# Shaping a minibinder against a histidine phosphatase

The target is a histidine phosphatase family protein from Actinomycetota, possibly a single domain of it. The site spans several helices and loops, mixing hydrophobic side chains with charged ones and exposed backbone.

Target sequence: MLILLRHGQTTANAQALLQGHIDLPLDNEGVAQAMRCGVHIRSQYPNARVVSSPLQRAQQTAAAISDEVEVDERFIELNYGDWDGVALREVDQQQWAQWRQDPHFRPPNGETLVELDVRVRPALEELFAESKERDIVVVSHVSPIKCAITWALGVGPEVTWRCHLDRASICRVSHGARGPSLSGMNETAHLL

The starting binder, 64 residues long: SESEEEEEILKNVVDQLEEMLENSSEEDREDSFLYLLEMMLFEGYDQSVIERFIEAFEKYIAEQ

Structure prediction before any mutation:
Amino acid sequence: MLILLRHGQTTANAQALLQGHIDLPLDNEGVAQAMRCGVHIRSQYPNARVVSSPLQRAQQTAAAISDEVEVDERFIELNYGDWDGVALREVDQQQWAQWRQDPHFRPPNGETLVELDVRVRPALEELFAESKERDIVVVSHVSPIKCAITWALGVGPEVTWRCHLDRASICRVSHGARGPSLSGMNETAHLL
Amino acid sequence: SESEEEEEILKNVVDQLEEMLENSSEEDREDSFLYLLEMMLFEGYDQSVIERFIEAFEKYIAEQ
């Protein structure tokens, strides 16, 4: 099983800021979410290999699961460039609309969705292949996990705008007869 | 608790909405709302916050 965990809450989430590479730690609620994820994942996947984005919020969330966390740079959040850490209302509306419509659009000094896809898909293919022998938990962010959803479904990037991922939510990709199967999306029962 | 934190999150996004709406023409207000809503959905805001955010916009329009 390949398990995709979105990191817990940070102060940027609470303050309505766009959060890319800004390296904020979990806030108190985020720590509580990570602890609940840790209890749940250790119960369901006791021997899982844990892989994390390099960002603090992901590594802190992963540390609640295992003492042995491997960092994989390919799972870092989208580089929002100049949009990073900016209040949602302050992002240029025309540029946001272009970005939504065109996966080749680059946020100023940032990364395109196509570039994110190019770095994340090889990592997913490697870990999914390994997940046949041992469960793997990847702790990452909204954009890389949505890339994993599009990859598992074999669909285009427009699906990114039609799915929702809560903080500290779980997606599950199993081995189906035709390759990856999205067997769970945005699971939050462990947070109650 | 979650209730207090949810209220803080809601206050912050509603404050941003109201500022955008006050700086928008009457014709553009729905587009400004939908823009901010889309960003909140992309960032994964809790469904309860999303529903209350929509209600805040509906109330704002009704009071104009």
């Amino acid at each position: 099983m390949l398990i995709l965990l979105r990191h817990g809450q940070t102060t940027a989430n609470a303050q309505a800021l766009l959060q890319g590479h800004i390296d904020l730690p979990l806030d108190n609620e985020g720590v509580a979410q990570a602890m609940r994820c840790g209890v749940h994942i250790r119960s369901q996947y006791p021997n899982a290999r844990v892989v994390s984005s390099p960002l603090q919020r992901a590594q802190q969330t992963a540390a609640a699961i295992s003492d042995e966390v491997e960092v994989d740079e390919r799972f870092i959040e989208l580089n929002y460039g100049d949009w990073d850490g900016v209040a949602l209302r302050e992002v240029d509306q025309q540029q946001w609309a272009q970005w939504r419509q065109d996966p080749h659009f680059r946020p100023p000094n940032g990364e395109t969705l196509v570039e994110l896809d190019v770095r994340v898909r090889p990592a997913l293919e490697e870990l999914f292949a390994e997940s046949k022998e041992r469960d793997i938990v990847v702790v990452s962010h909204v954009s890389p996990i949505k890339c994993a959803i599009t990859w598992a479904l074999g669909v285009g990037p427009e699906v990114t705008w039609r799915c929702h991922l809560d903080r500290a939510s779980i997606c599950r990709v199993s081995h189906g007869a035709r390759g990856p199967s999205l067997s769970g999306m945005n699971e939050t029962a462990h947070l109650l | 608790s979650e209730s207090e934190e949810e209220e803080e999150i809601l206050k912050n996004v509603v404050d941003q909405l109201e500022e955008m709406l006050e700086n928008s023409s009457e014709e553009d207000r729905e587009d400004s709302f939908l823009y901010l809503l889309e960003m909140m959905l992309f960032e994964g805001y809790d469904q309860s916050v999303i529903e209350r955010f929509i209600e805040a916009f509906e109330k704002y329009i009704a009071e104009q």

All structures and binding effects here are computed predictions, not measurements. Each round makes one or more swaps in the binder and is compared with the baseline, the best design up to that point.

## The first helix and the target's Glu29

What does E5S do? The binder's Glu5 rests against the target's Glu29, putting like charges together. Predicted affinity increases, and E5S joins the baseline. The serine hydrogen-bonds to the target's Gln9, and the binder's Asn12 now packs against the target's Gln15. Trading repulsion for a polar contact probably explains it.

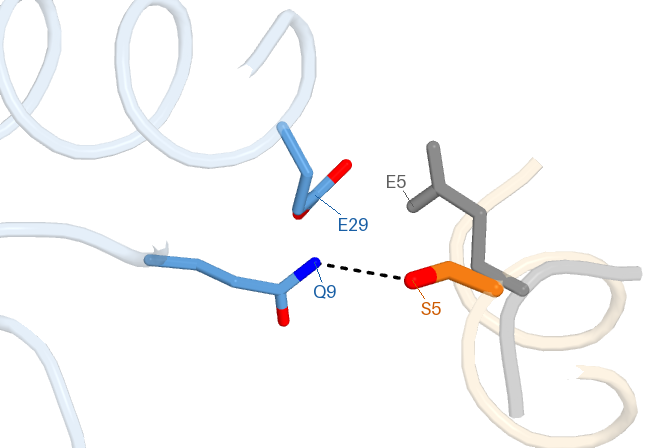
E5S beside the target's Gln9 and Glu29, with the old side chain in gray, the new one in orange and target residues in blue. Each close-up shows one of several predicted models, with close polar atoms joined by dashes; the text follows the consensus of the predictions, so the two can differ.

How about E2Q + L36R? The binder's Glu2 also lies near the target's Glu29, while Leu36, on the second helix, packs against the target's Leu88. Computed binding goes down, and the pair is dropped. No reliable pose emerges, so there are no new contacts to read. Arginine may suit a hydrophobic neighbor poorly, but the two swaps cannot be separated.

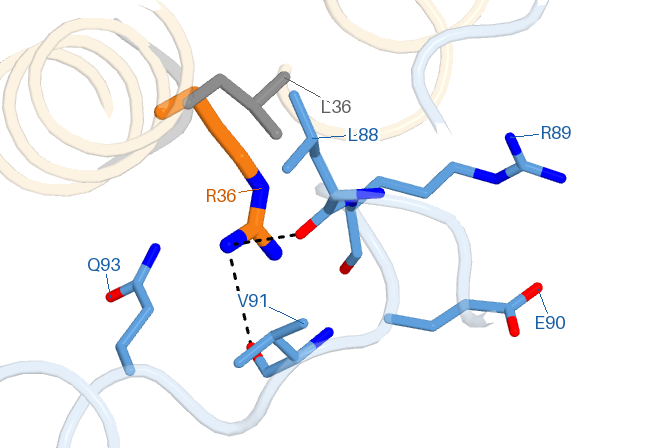
L36R near the target's Leu88, Arg89 and Val91.

## The second helix and the tryptophans

What happens with L41Y + F42V? The binder's Leu41 grazes the target's His164, and Phe42 lies against the target's Trp96, Trp99 and Trp161. Predicted binding is about the same, so the baseline stands. Valine reaches the same tryptophans, while tyrosine only brushes the target's Lys146 and His164. A smaller hydrophobic residue seems acceptable at 42, at least alongside Tyr41.

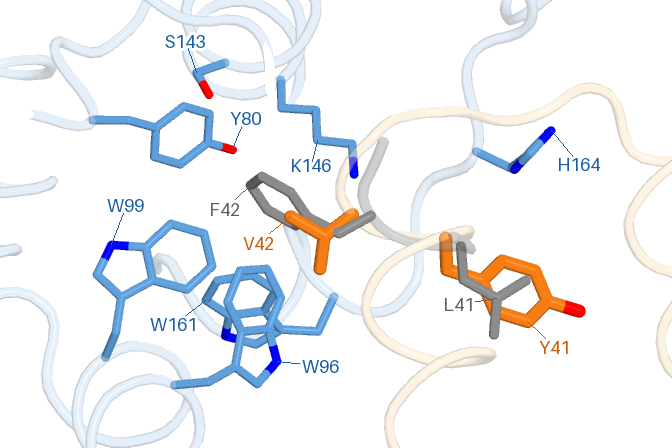
L41Y + F42V with the target's Trp96, Trp99, Trp161, Lys146 and His164.

And E38D + M39I? The binder's Glu38 hydrogen-bonds to the target's Trp96 and forms a salt bridge with its Arg100. Met39 packs against the target's Leu88, Val91 and Trp96. The result is a large predicted gain, and both swaps are kept.

Aspartate preserves the polar bonds, and isoleucine touches Leu88 and Trp96 but not Val91, so the contacts alone don't explain the gain. Shorter, less flexible side chains may cost less to hold in place, though neither swap can claim the credit alone.

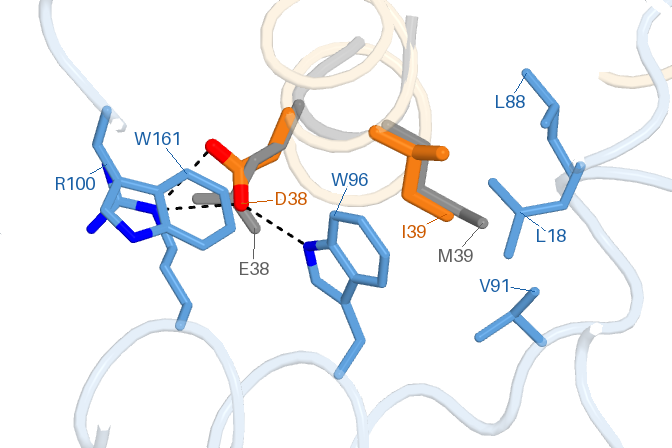
E38D + M39I with the target's Leu88, Val91, Trp96 and Arg100.

## Around the target's Leu88 and Arg89

Where does L36A + L41E lead? The binder's Leu36 now packs against both Leu88 and Arg89 of the target, while Leu41 skims the target's Lys146 and His164. Predicted binding is much weaker, and both leucines stay. Alanine hardly reaches Leu88, glutamate hardly reaches Lys146, and the binder's Tyr45 shifts from Leu88 to the target's Ala16. Lost hydrophobic cover over Leu88 is a plausible cause, though the new charge may contribute.

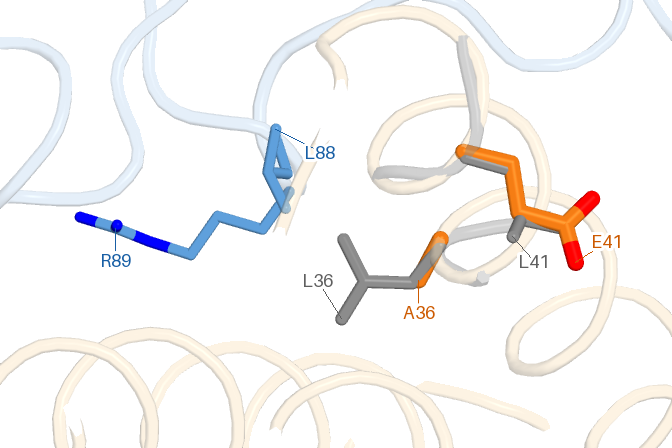
L36A + L41E, shown with the target's Leu88 and Arg89.

What comes of Y45F? The binder's Tyr45, in a loop, packs against the target's Leu88 and hydrogen-bonds through its backbone to the target's His164. Computed binding holds level, and the swap is not kept. Phenylalanine retains Leu88 and adds the target's Ala16, but the His164 bond is gone. The hydroxyl appears dispensable.

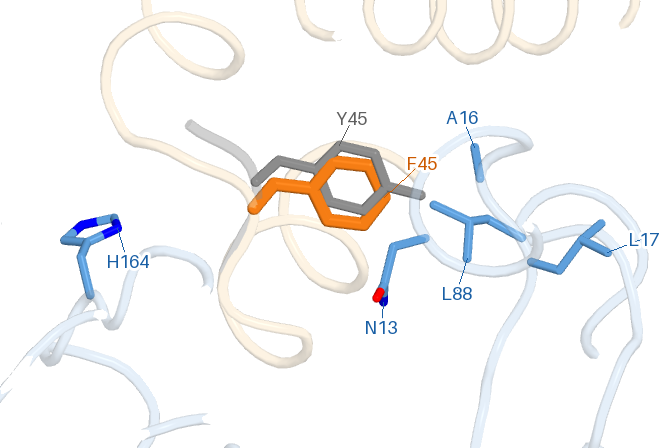
Y45F among the target's Ala16, Leu88 and His164.

How does E8V + Q16D fare? On the first helix, the binder's Glu8 only grazes the target's Ala14. Its Gln16 hydrogen-bonds to the backbone of the target's Ala16, Leu88 and Arg89, and packs against Arg89. Predicted affinity decreases sharply, so the pair is discarded.

Valine remains peripheral. Aspartate gains a salt bridge to Arg89 but loses the backbone bonds, and the binder's Asn12 and Glu19 lose some packing. The likely problem is that aspartate is shorter and, unlike glutamine, has no side-chain hydrogen bond donor.

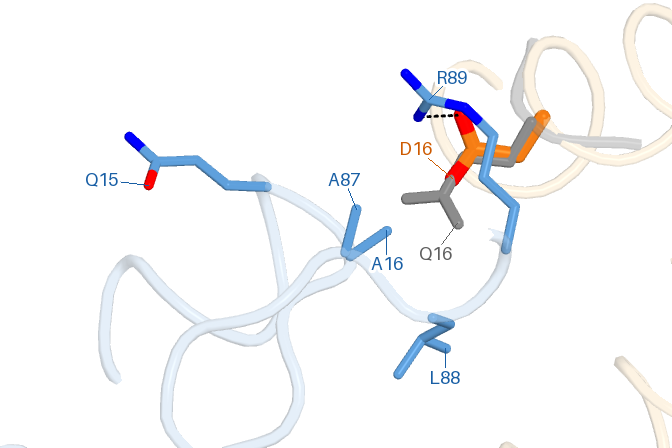
Q16D beside the target's Ala16, Leu88 and Arg89.

## Nonpolar side chains of the second helix

What is the effect of F42P? The binder's Phe42 contacts the target's Trp96, Trp99, Thr160 and Trp161, and its backbone hydrogen-bonds to the target's Lys146. The swap brings a large predicted loss and is rejected. The complex has no dependable pose. Since valine was tolerated here, proline's tendency to disrupt helices is a likelier cause than its small size.

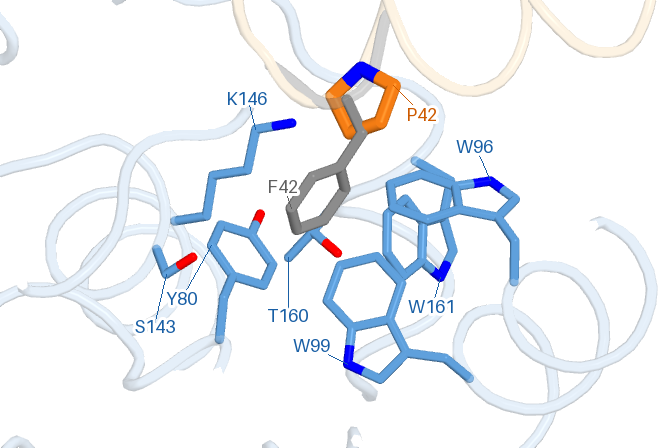
F42P facing the target's Trp96, Trp99, Lys146 and Trp161.

What does L36Q do on its own? It replaces the binder leucine that rests on the target's Leu88 and Arg89. Computed binding goes down steeply, and the baseline is unchanged. Glutamine makes only faint contact with Leu88. This isolates position 36 and, consistent with the arginine and alanine rounds, suggests it needs a sizeable hydrophobic side chain.

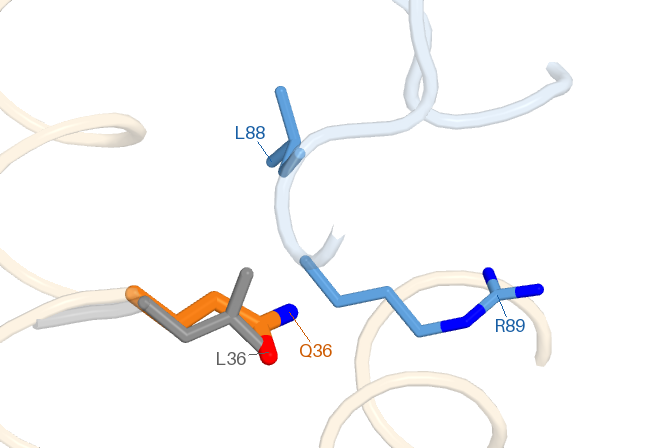
L36Q next to the target's Leu88 and Arg89.

What about Y35F? The binder's Tyr35 hydrogen-bonds to the backbone of the target's Leu88 and Val91, and packs against its Val91, Gln93 and Trp96. The swap is predicted to boost binding and enters the baseline. Phenylalanine keeps the packing without those bonds, and the backbone of the binder's Asp31 gains a hydrogen bond to Gln93. Perhaps the hydroxyl's bonds did not repay the cost of taking it out of water.

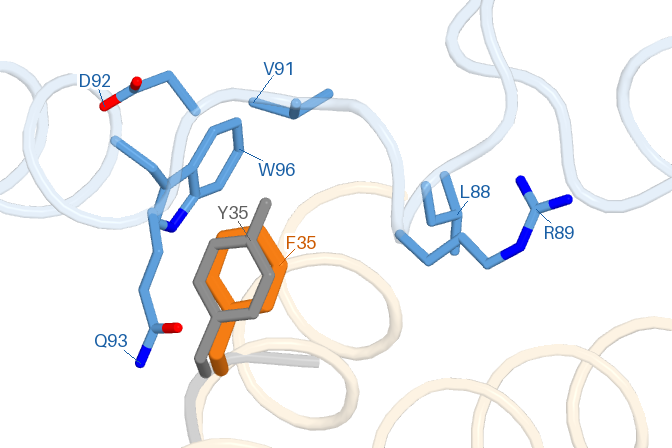
Y35F against the target's Val91, Gln93 and Trp96.

## The third helix and the first

Does E58K change anything? The binder's Glu58, on the third helix, has no lasting contact with the target. Predicted affinity is essentially unchanged, and the swap is left out. Lysine makes no lasting contact either, which probably explains why the reversed charge matters so little.

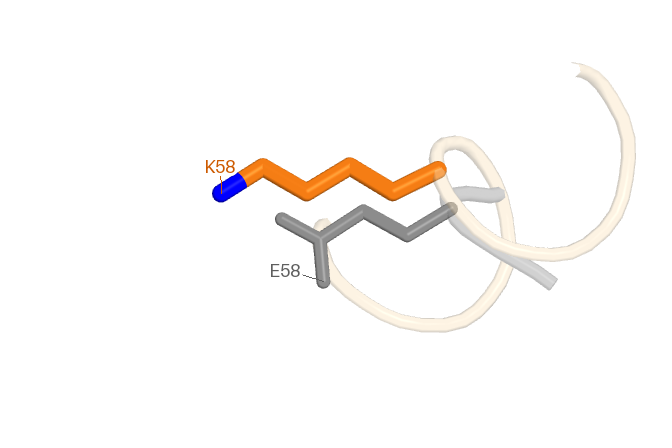
E58K, with no target residue close enough to be drawn.

And V13T? The binder's Val13 lightly touches the target's Ala16. Computed binding stays about where it was, so valine remains. Threonine has a similar shape and makes the same glancing contact, apparently gaining nothing from its hydroxyl.

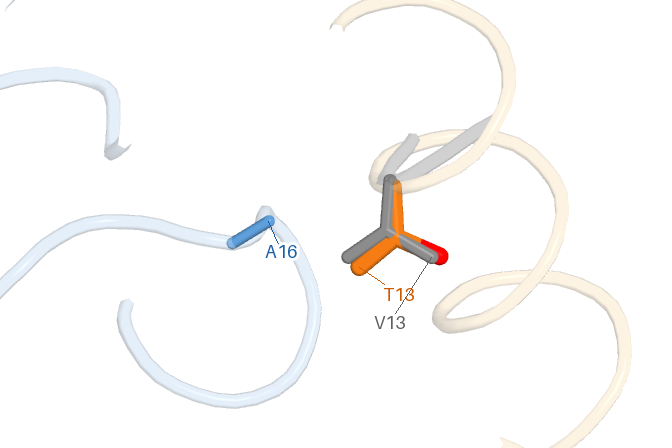
V13T near the target's Ala16.

What follows from I9V + N12E + F42M? The binder's Ile9 packs against the target's Ala14, and Asn12 hydrogen-bonds to that alanine's backbone while touching the target's Gln15. Phe42 sits among the target's tryptophans. Predicted binding is weaker, and none of the swaps is kept.

Valine touches the target's Asn13 and Ala14. Glutamate packs along the target's Ala14 to Ala16 but loses the hydrogen bond. Methionine keeps the tryptophan contacts without the backbone bond to the target's Lys146. The missing bonds may be responsible, but no single swap can be blamed.

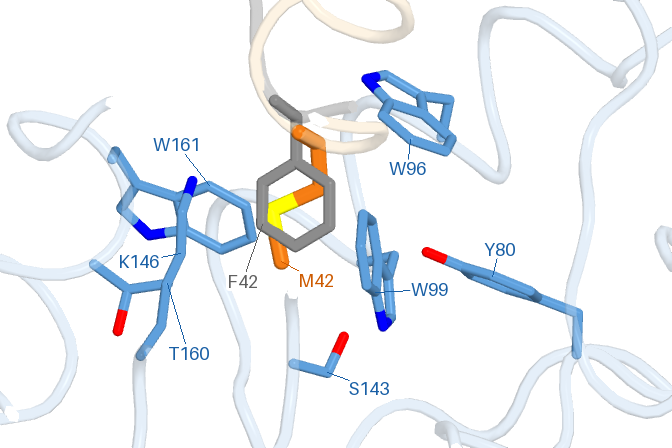
F42M with the target's Trp96, Trp99, Trp161 and Lys146.

## The rim and the target's Arg89 loop

How does E2L + D46S + R52A turn out? The binder's Glu2 lies near the target's Glu29. Asp46 forms a salt bridge with the target's Arg167 but sits close to its Asp166, and Arg52 has no stable target contact. This set gives a predicted gain and is carried forward.

Leu2 and Ala52 make no persistent contact, Ser46 just brushes Asp166, and the binder's Ser5 now packs against Glu29. Relief from like-charge repulsion may outweigh the lost salt bridge, though the individual contributions are unknown.

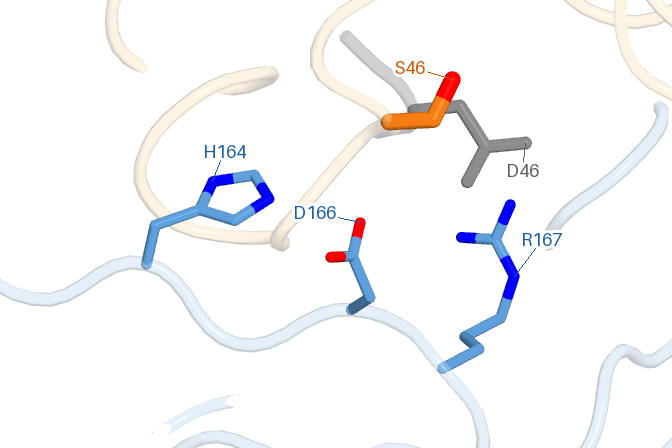
D46S beside the target's His164, Asp166 and Arg167.

What does S32M bring? The binder's Ser32 is at the edge of contact with the target's Gln93. There is no real change in predicted binding, and serine stays. Methionine does pack against Gln93, but leaning on a polar side chain seems to offer little.

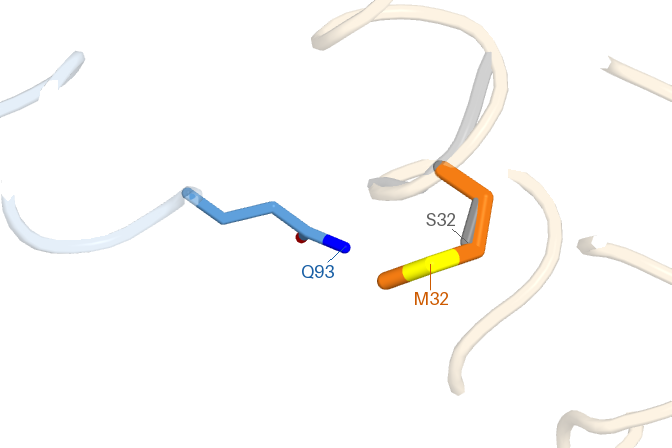
S32M next to the target's Gln93.

What happens with Q16A + M20V? The binder's Gln16 bonds to the backbone of the target's Ala16, Leu88 and Arg89, and packs against its Ala87 and Arg89. Met20 also rests on Arg89. The pair is predicted to diminish binding greatly and is dropped.

Both new residues still touch Arg89, but the backbone bonds vanish, and the binder's Glu19 and Leu36 lose their packing against that arginine. As with Q16D, the missing bonds are the likely cause, although position 16 is never changed alone.

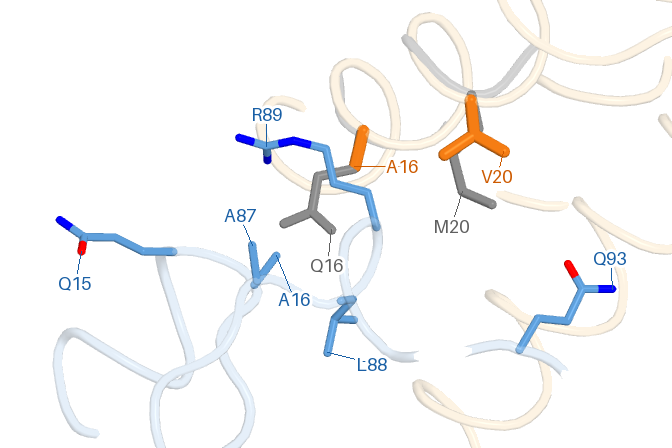
Q16A + M20V with the target's Ala16, Ala87, Leu88 and Arg89.

## What this target wants

The best design overall carries E2L + E5S + Y35F + E38D + M39I + D46S + R52A. Its predicted binding is much stronger than the starting binder's, and its interface is modelled with confidence.

Final sequence: SLSESEEEILKNVVDQLEEMLENSSEEDREDSFLFLLDIMLFEGYSQSVIEAFIEAFEKYIAEQ

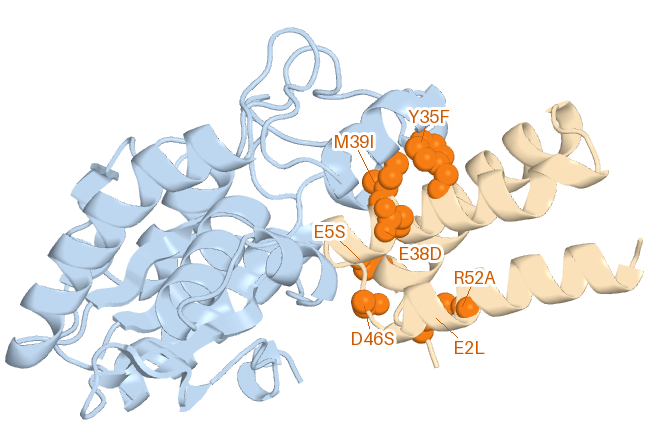
The final complex, with the target in pale blue, the binder in pale orange and side chains that differ from the start as orange spheres.

On the binder's second helix, the predictions favor a hydrophobic face: phenylalanine at 35, leucine at 36 and isoleucine at 39, covering the target's Leu88, Val91 and Trp96. Position 42 suits a nonpolar side chain against the target's tryptophans. Aspartate at 38, adopted together with Ile39, pairs with the target's Arg100, and the binder's Glu43 bonds to the target's Arg6 and Tyr80.

On the first helix, they favor amides that bond to the target's backbone, Gln16 above all and probably Asn12, with the binder's Glu19 and Met20 against the target's Arg89. A small polar residue at 5 suits the target's Gln9. Binder positions 13, 32, 45 and 58 tolerate the swaps tried.

The predictions argue against proline at 42, small or polar residues at 36, and giving up the backbone bonds at 16, even for a salt bridge. They also lean against acidic side chains facing the target's Glu29 and, less certainly, its Asp166.